Target, the PRC barrel domain of ribosome maturation factor RimM from Clavibacter sepedonicus: PDAWYDHQLVGLKVLRDGVEVGTVSLVDHFPAQDLLHVDTPSGTVLVPFVQAIVPSVDVEAGTLVITPPLGL

Starting antibody Fv, numbered sequentially along each chain: VH: QVQLVQSGAEVRKPGASVTVSCKTSGYTLSDYTLVWVRQAPGQGLEWMGVINTYSGRTYFAQKFKGRVTLTRDTSTSTVFMELSSLRSDDTAIYYCAREAYLFVGNIATTTMDFWGQGTLVTVSS VL: DIVMTQSPLSLPVTPGEAASISCRSSQSLVYSNGNSYLDWYLQKPGQSPQLLIYLASRRYTGVPHRFSGSGSGTEFTLKISRVEAEDVGVYYCMQDLSSITFGQGTKVEIK

Computed backbone of the complex, before any changes:
């Protein structure tokens, strides 16, 4: 069973290095992967929904953390 | 070093089930998704499905829906593929593969960067 | 499902010659970001497949520069500028835009 429903993820505040960088606007389910659409001031960024990139999700606090391998 | 080590060859009769394991090492299982691809003798590659080892979400090619189950055990870094109601045309080499994320600017895509050694499953009467 | 059609299916080459493999998709592989989601894999004899090219034209880490990919939309080409003996095997194009599918494969062998 899935750990999270899409509606729990949409609207979460996205934190990078403790700094708010945007908000999850959409969850895309491709056959091979799940992508979060993160709306930032500079545009929408696609973030793979795996632990290497999204190490924590806190639905209660309304946040999730990203640690992308390349500059976001 | 990333490694994907699959369980050994299996022989089954039509109608039976088979489970192939894929044990990963050199990385944390939930960091990357895992896909299954098969190759019948003398034939090309055929994608079967994927498991997001972090969320637990699975997705299967339509041909295999209802017959394939993917599960994960993060404590042993292992993914299991079970194929049921076997037919003679399920004879194939079954591969697990890790999906790497490749970034070009703000674009993320996946590709299968590490593959297991393959597991021959033979279905014969 | 998006059907991937490769040609030729068999390609005997002389070492040192160039080789070219075509791949056509039944619908556009361009995503809303303008990129074509088309990969090329090589399966050497007795081995698992290995990635060569992603996003139609991007060379994966460690892949020799004699391999190049081109094309967009529905028409794609993999070129090997000077074929070496180690390049023998079956080459597959693959789309991962929608319901991942592979081409039939192109067997490259030394003649």
């Amino acid at each position: 069973p899935d750990a999270w429903y899409d509606h729990q993820l949409v609207g979460l505040k996205v934190l990078r290095d403790g700094v708010e960088v945007g908000t999850v606007s959409l969850v895309d389910h491709f056959p091979a992967q799940d992508l979060l659409h993160v709306d930032t001031p500079s545009g929408t960024v696609l973030v793979p929904f795996v632990q290497a990139i999204v190490p924590s999700v806190d639905v209660e606090a309304g946040t999730l953390v990203i640690t992308p391998p390349l500059g976001l | 070093q990333v490694q994907l080590v699959q369980s050994g060859a299996e022989v089954r009769k039509p109608g039976a089930s088979v489970t192939v394991s894929c044990k990963t090492s050199g990385y944390t299982l939930s960091d990357y998704t895992l896909v299954w691809v098969r190759q019948a003798p003398g034939q090309g590659l055929e994608w079967m499905g994927v498991i997001n080892t972090y969320s637990g979400r699975t997705y299967f090619a339509q041909k295999f829906k209802g017959r394939v189950t993917l599960t994960r055990d993060t404590s042993t870094s292992t993914v299991f593929m079970e194929l049921s109601s076997l037919r003679s045309d399920d004879t194939a080499i079954y591969y697990c593969a890790r999906e790497a994320y490749l970034f070009v600017g703000n674009i993320a895509t996946t590709t299968m960067d590490f593959w297991g050694q393959g597991t021959l499953v033979t279905v014969s009467s | 499902d998006i059907v991937m059609t490769q040609s030729p299916l068999s390609l005997p080459v002389t070492p040192g010659e160039a080789a070219s493999i075509s791949c056509r998709s039944s619908q556009s592989l361009v995503y809303s970001n303008g990129n074509s989601y088309l990969d090329w894999y090589l399966q050497k004899p007795g081995q698992s497949p290995q990635l060569l090219i992603y996003l139609a034209s991007r060379r994966y880490t460690g892949v020799p520069h004699r391999f190049s990919g081109s094309g967009s939309g529905t028409e794609f080409t993999l070129k090997i500028s000077r074929v070496e003996a180690e390049d023998v095997g079956v080459y597959y194009c693959m789309q991962d835009l929608s319901s991942i599918t592979f081409g039939q494969g192109t067997k490259v062998e030394i003649k």

All structures here are predicted, and every binding outcome is computed from their interfaces rather than measured.

## Variant 1: VH S30T + VL L97I

VH Ser30, in CDR-H1, rests against target Gln51 and hydrogen bonds to it, including backbone to backbone. VL Leu97, in CDR-L3, only grazes target Pro31. Once both mutations are introduced, the Fv is predicted to bind about as tightly as before, and the starting design remains the incumbent. Thr30 reproduces the serine's contacts, as suits another small hydroxyl side chain, while Ile97 makes no lasting contact.

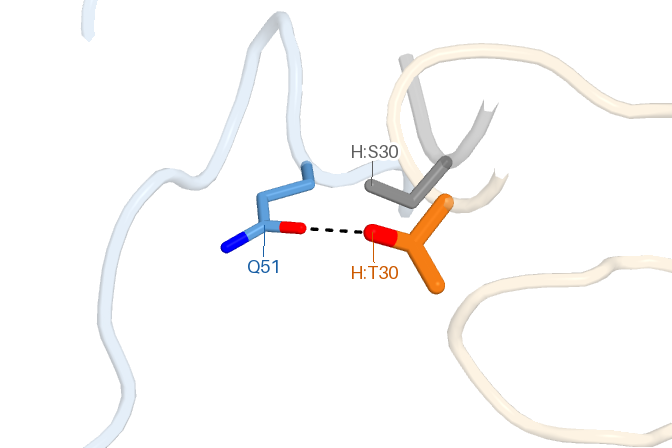
VH S30T beside target Gln51, with the old side chain in gray, the new one in orange and target residues in blue. These views use one predicted model apiece and draw its polar contacts as dashes; the text counts only contacts that most of the models share.

## Variant 2: VH D31N + Y54D + S55D

VH Asp31 touches target Ala52 and hydrogen bonds to its backbone. In CDR-H2, Tyr54 lies against target Trp4, Phe49, Val50, Gln51 and Val54 and bonds to the backbone of Val54 and Pro55. VH Ser55 touches target Trp4 and Phe49 and pairs backbones with Ala3.

Predicted affinity with these mutations: far worse. The variant cannot be placed reliably on the target. Putting two carboxylates against a largely nonpolar patch is a likely cause, though the three changes are not separated.

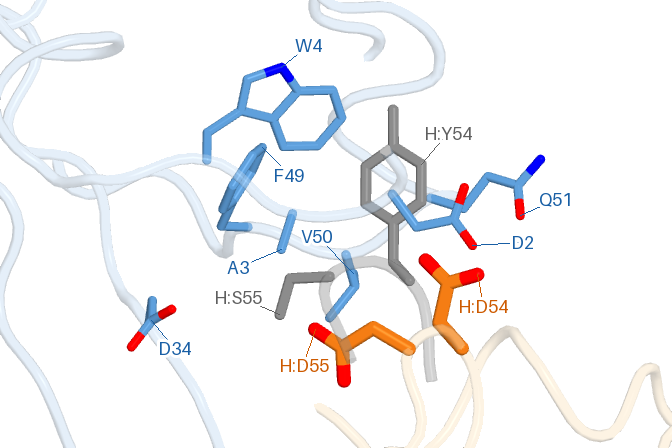
VH Y54D + S55D near target Ala3, Trp4, Phe49, Val50 and Gln51.

## Variant 3: VH N52A + R57K

VH Asn52 hydrogen bonds to target Asp34 and the Phe49 backbone. VH Arg57 forms a salt bridge with the same aspartate, touches target His29 and bonds to the Phe30 backbone. If both are replaced, binding is expected to weaken. The resulting pose is uncertain. Lysine keeps the charge, but alanine has no side-chain hydrogen bonds to offer, so losing the asparagine's amide may be the larger cost.

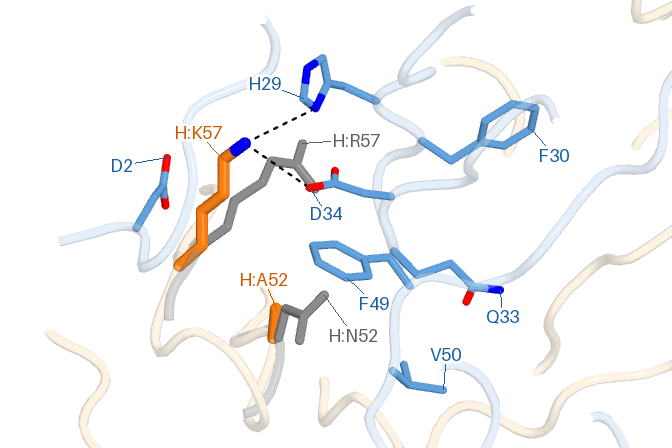
VH N52A + R57K near target His29, Phe30, Asp34 and Phe49.

## Variant 4: VH Y54D + R57K + VL L97Y

These mutations replace the VH Tyr54 ring beside target Trp4, the VH Arg57 bridge to target Asp34, and VL Leu97 at the edge of target Pro31. Given all three, the model expects greatly diminished binding. No dependable complex emerges. Y54D is shared with variant 2, which casts suspicion on exchanging a broad aromatic surface for a short, charged group.

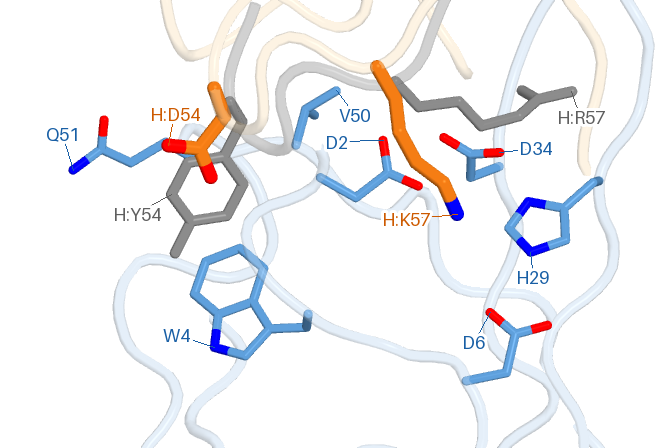
VH Y54D + R57K laid onto the earlier design's pose, near target Trp4, His29, Asp34 and Val50.

## Variant 5: VH E99R + Y101F + VL I100V

In CDR-H3, Glu99 brushes target Ala32 and Tyr101 lies on target Gln33, Pro48 and Val50. VL Ile100 also contacts Ala32. The variant's predicted interaction keeps roughly the incumbent's strength, and the mutations are not adopted.

VH Phe101 retains the tyrosine's contacts, suggesting that the ring matters more than the hydroxyl. VH Arg99 now packs against Ala32 while the shorter VL Val100 slips away, changes that may offset each other. VL Tyr31 also picks up target Leu46.

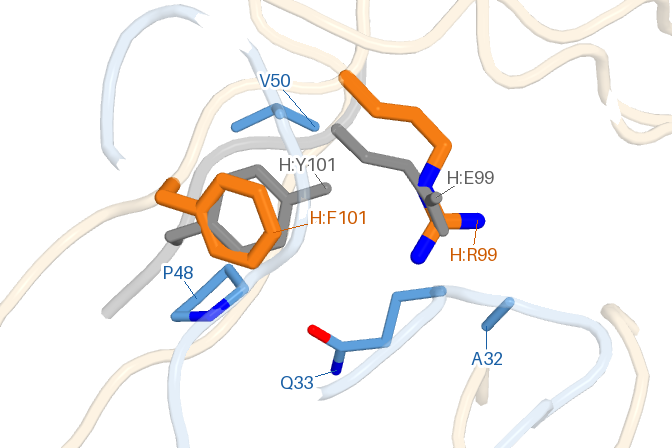
VH E99R + Y101F with target Ala32, Gln33, Pro48 and Val50.

## Variant 6: VH T33M + Y54K

VH Thr33 lightly touches target Ala32 and Val50, and VH Tyr54 covers the patch around target Trp4 and Phe49. Here is what the pair does in the prediction: it lowers affinity sharply. The binding geometry is left unresolved. A positive charge at VH 54 appears no more suitable than a negative one, although the longer methionine could also crowd the interface.

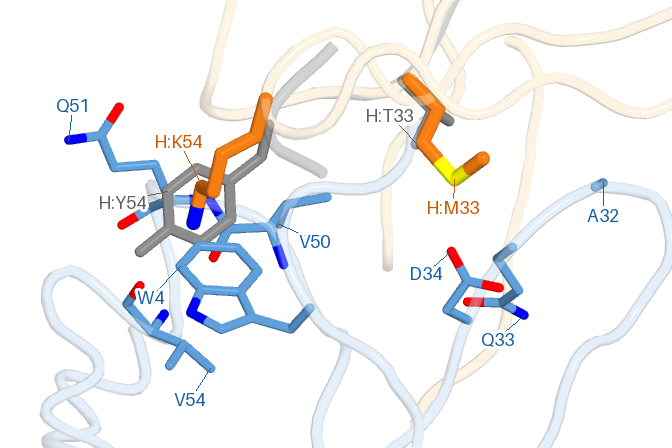
VH T33M + Y54K laid onto the earlier design's pose, near target Trp4, Ala32, Val50 and Gln51.

## Variant 7: VH R57N + Y101I

VH Arg57 pairs with target Asp34, and VH Tyr101 spans target Gln33, Pro48 and Val50. Once these mutations are introduced, the Fv becomes a much weaker binder in the model. It has no well-defined placement. Unlike phenylalanine, isoleucine offers no flat face to the target's proline and valine, which may explain the loss, but the salt bridge is removed at the same time.

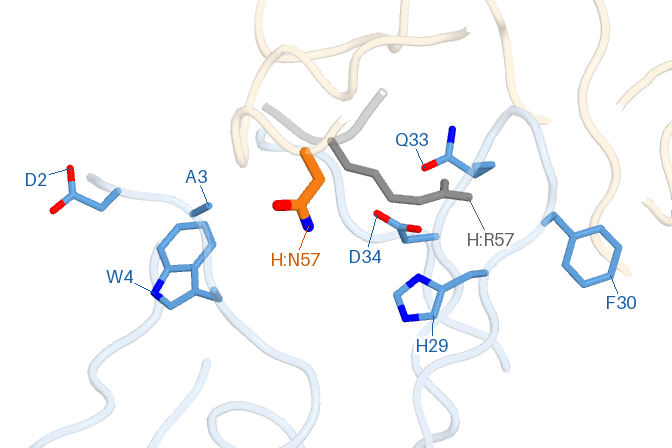
VH R57N near target His29, Phe30 and Asp34.

## Variant 8: VH Y101L + F103I + T110W

All three sites are in CDR-H3. Tyr101 and Phe103 share target Pro48, Phe103 extends to target Pro69 and Leu70, and VH Thr110 meets target Gln33. Computed affinity: worsened. The model gives no trustworthy arrangement. Nonpolar side chains alone may not replace the two rings, and tryptophan may be too large for the threonine's place.

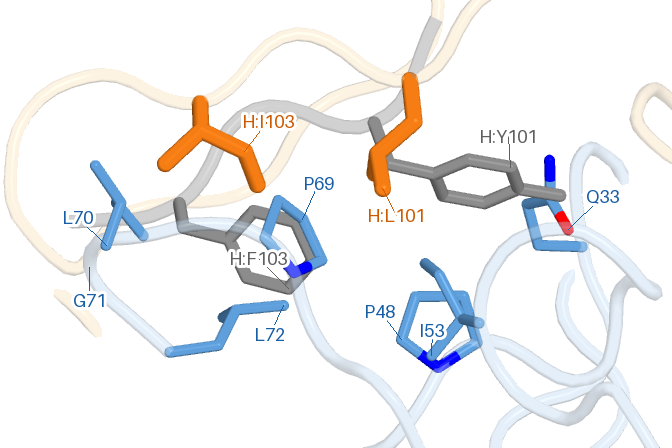
VH Y101L + F103I near target Gln33, Pro48, Pro69 and Leu70.

## Variant 9: VH D31I + VL L97W

VH Asp31 hydrogen bonds to the backbone of target Ala52, while VL Leu97 sits just within reach of target Pro31. If both mutations are made, predicted binding weakens. Where the Fv sits becomes unclear. Isoleucine cannot supply the aspartate's polar contact and tryptophan adds considerable bulk, so either could be responsible.

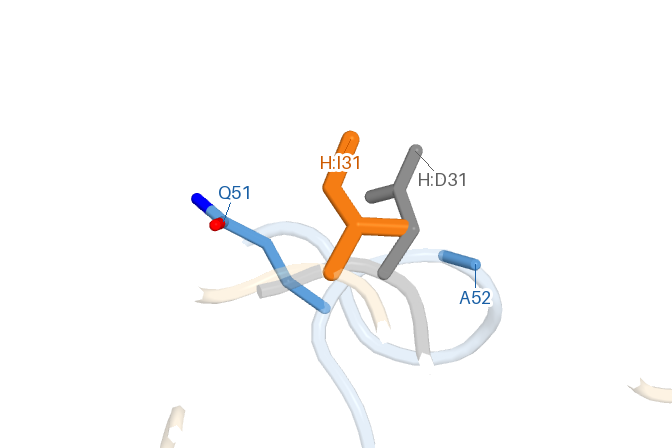
VH D31I beside target Gln51 and Ala52.

## Variant 10: VH Y54D + G56S

VH Tyr54 combines nonpolar packing with hydrogen bonds to the backbone of target Val54 and Pro55. VH Gly56 skims target Pro1 and Asp2. Given this pair, the model expects severely diminished binding. It settles on no convincing complex. Three Y54D variants with different companions now fare alike, pointing to the lost tyrosine, though replacing glycine could also strain the loop.

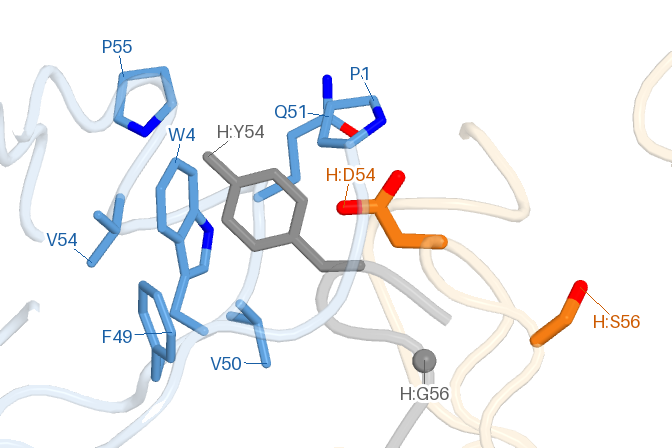
VH Y54D + G56S near target Pro1, Trp4, Phe49, Val54 and Pro55.

## Variant 11: VH E99V + VL L29V

VH Glu99 has only marginal contact with target Ala32, and VL Leu29, in CDR-L1, has no regular contact with the target. The modelled interaction gains strength over the incumbent, and this variant takes its place with both mutations.

VH Val99 packs against Ala32, plausibly a better partner for a methyl group than a carboxylate is. VL Val29 stays off the target, though an indirect effect is possible. VL Tyr37 and Leu97 gain target Phe30, and VL Ile100 gains target Pro31. Meanwhile VH Arg57 loses its bond to the Phe30 backbone and its packing with Asp34.

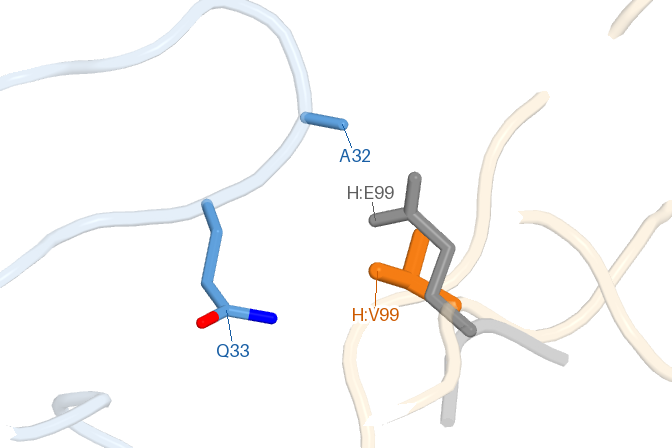
VH E99V beside target Ala32 and Gln33.

## Variant 12: VH V99D + VL Y31D

In the incumbent, VH Val99 sits against target Ala32. VL Tyr31 hydrogen bonds to target Asp28 and lies on target Phe30 and Leu46. The predicted effect of the two aspartates is to lower affinity.

VH Asp99 hardly reaches Ala32, and VL Asp31 loses hold of the target, perhaps being both too short and repelled by Asp28. Elsewhere, VH Val50, VH Ser55 and VL Tyr37 lose contact with target Ala32, Trp4 and Phe30, respectively. A new contact between VH Phe103 and target Ile53 apparently does not compensate.

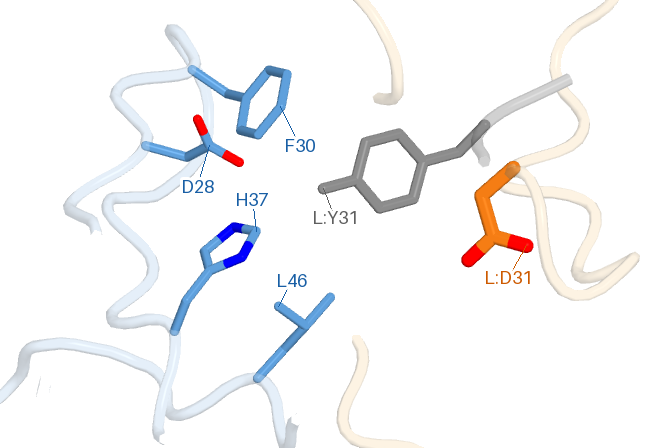
VL Y31D with target Asp28, Phe30, His37 and Leu46.

## Variant 13: VH T33S + S55F

VH Thr33 grazes target Ala32 and Val50, and VH Ser55 touches target Trp4. Once both mutations are introduced, the Fv is predicted to be a far weaker binder. Its pose is unreliable. Phenylalanine may not fit the space that serine occupies beside Trp4, although the methyl lost at VH 33 could contribute.

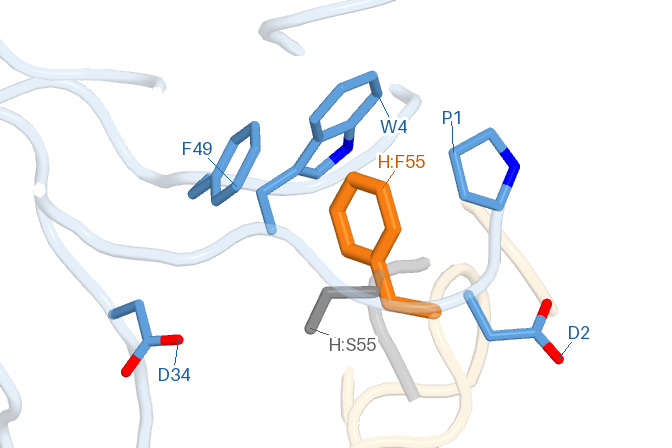
VH S55F near target Asp2, Trp4 and Phe49.

## Variant 14: VH T110E + VL Y31F + S99W

VH Thr110 contacts target Gln33, VL Tyr31 bonds to target Asp28 while covering Phe30 and Leu46, and VL Ser99 brushes target Pro31. Modelled affinity: much worse. No clear binding mode is found. VL Phe31 lacks the hydroxyl that bonds to Asp28, but the added charge and the bulky tryptophan are equally possible causes.

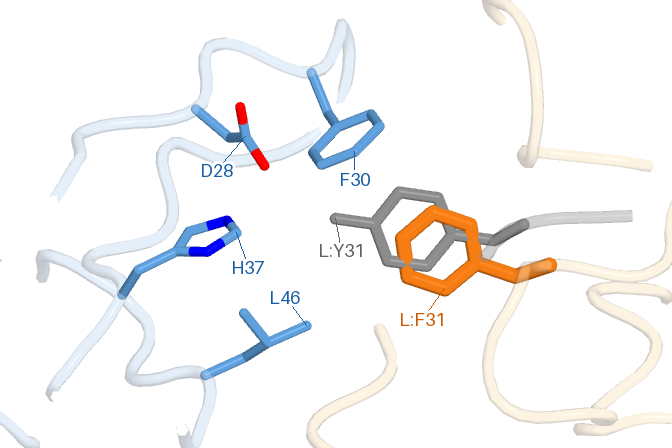
VL Y31F near target Asp28, Phe30, His37 and Leu46.

## Variant 15: VH R57Y + Y59P

VH Arg57 and Tyr59 both lean on target His29 in the incumbent. If the two mutations are introduced, binding is expected to stay about the same, so the incumbent stands.

VH Tyr57 contacts target His29 and Asp34 and bonds to the Phe30 backbone, suggesting that this position can do without a positive charge. VH Pro59 only skims target Pro31. VH Ser55 shifts from target Trp4 to Phe49, while VH Asn106 pairs backbones with target Leu46 and VH Ala108 packs against it. Gains and losses seem to balance.

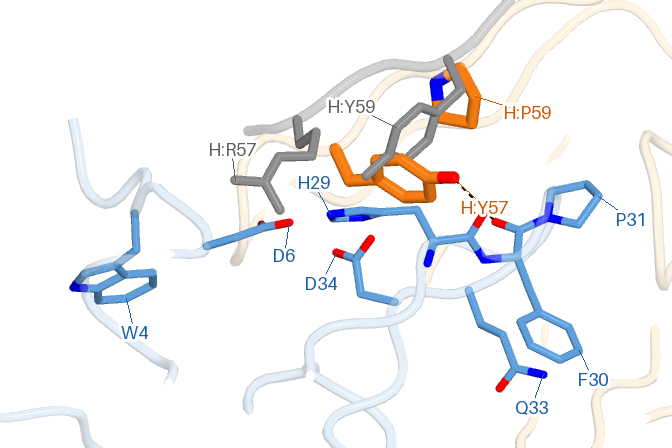
VH R57Y + Y59P near target His29, Phe30, Pro31 and Asp34.

## Variant 16: VH D31N + N52V

VH Asp31 bonds to the backbone of target Ala52, and VH Asn52 to target Asp34 and the Phe49 backbone. Given these mutations, the model expects heavily diminished binding. The complex is too uncertain to assign contacts. Valine, like alanine earlier, would leave the asparagine's polar partners unsatisfied. D31N also appears in another poor variant, so its part cannot be dismissed.

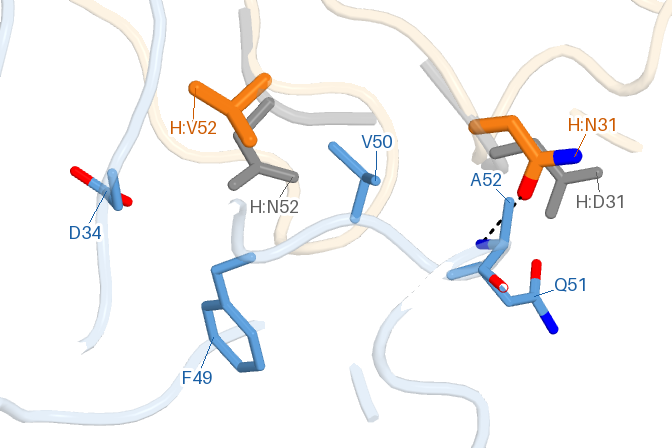
VH D31N + N52V near target Asp34, Phe49 and Ala52.

## Variant 17: VH R57S + Y59H

VH Arg57 and Tyr59 each contact target His29. This variant's computed interaction is stronger than the incumbent's, and both mutations are carried forward.

VH His59 keeps the packing with His29 and adds a hydrogen bond, while VH Ser57 has just a slight contact with target Asp34. VH Thr33 gains a hydrogen bond to target Gln33, and VH Trp47 and Tyr101 reach target Pro31 and Ala52, respectively. The imidazole's new bond and this wider settling may outweigh the missing arginine, but neither mutation is tested alone.

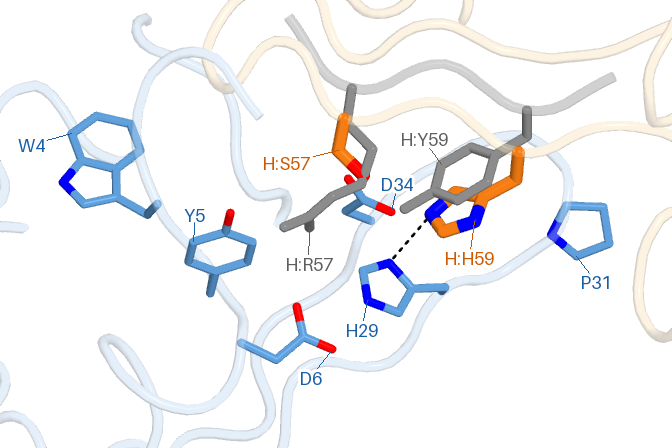
VH R57S + Y59H near target His29, Pro31 and Asp34.

## Variant 18: VH S30T + S57R + A108V

VH Ser30 bonds to target Gln51, VH Ser57 brushes target Asp34, and VH Ala108, in CDR-H3, touches target Pro48. Here is what the three mutations do: they raise predicted affinity, and the variant becomes the incumbent.

The restored VH Arg57 contacts target His29 and forms a salt bridge with Asp34. The larger VH Val108 spans target Leu46 as well as Pro48. These two are the likelier sources of the gain, since VH Thr30 again reproduces the serine's contacts. The recent contacts of VH Trp47 with target Pro31 and VH Tyr101 with target Ala52 disappear.

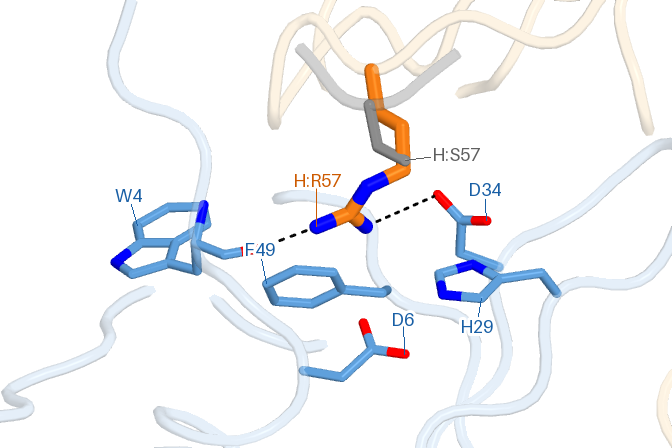
VH S57R near target Trp4, His29, Asp34 and Phe49.

## What the predictions favor

Variant 18 is the best design overall, with a confidently modelled interface and far better predicted binding than the start. It carries VH S30T + Y59H + E99V + A108V and VL L29V.

Final sequences: VH: QVQLVQSGAEVRKPGASVTVSCKTSGYTLTDYTLVWVRQAPGQGLEWMGVINTYSGRTHFAQKFKGRVTLTRDTSTSTVFMELSSLRSDDTAIYYCARVAYLFVGNIVTTTMDFWGQGTLVTVSS VL: DIVMTQSPLSLPVTPGEAASISCRSSQSVVYSNGNSYLDWYLQKPGQSPQLLIYLASRRYTGVPHRFSGSGSGTEFTLKISRVEAEDVGVYYCMQDLSSITFGQGTKVEIK

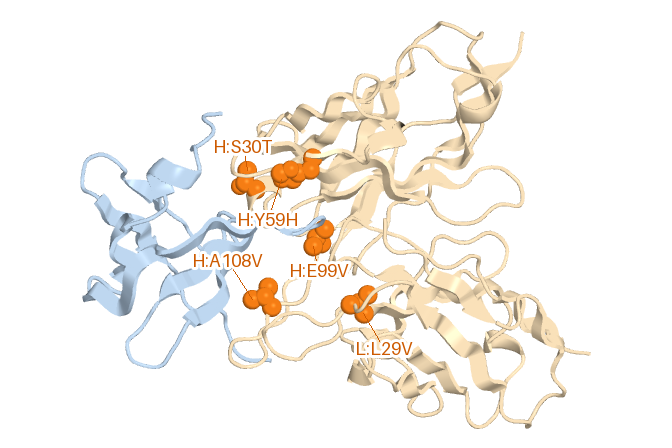
The whole final complex, with the target in pale blue, the binder in pale orange and side chains that differ from the start as orange spheres.

The predictions favor aromatic rings on the target's nonpolar patches. VH Tyr54 has the strongest support, covering target Trp4, Phe49 and Val50 while bonding to nearby backbone. VH 101 suits tyrosine or phenylalanine over target Pro48 and Val50, and VH Phe103 ends up on target Pro69 and Leu72. VL Tyr31 lies on target Phe30 and bonds to Asp28 and His37. Compact nonpolar side chains fill the gaps, with VH Val99 on target Ala32 and VH Val108 on target Leu46 and Pro48.

The favored polar contacts are VH Asn52 to target Asp34 and the Phe49 backbone, VH Asp31 to the target Ala52 backbone, serine or threonine at VH 30 to target Gln51, and VH Thr33 to target Gln33. VH 57 is more permissive: arginine bridges to Asp34 in the best design, but tyrosine and serine also appear in variants that hold or improve. VH His59 arrives with a predicted gain, although it is not among the final model's main contacts.

The predictions argue against charge at VH 54, acidic residues at VH 99 or VL 31, nonpolar replacements for VH Asn52, aliphatic replacements for the CDR-H3 rings, and large aromatics at VH 55, VH 110 or VL 99. Every variant combines mutations, so these preferences are inferences, firmest where the same outcome recurs with different companions.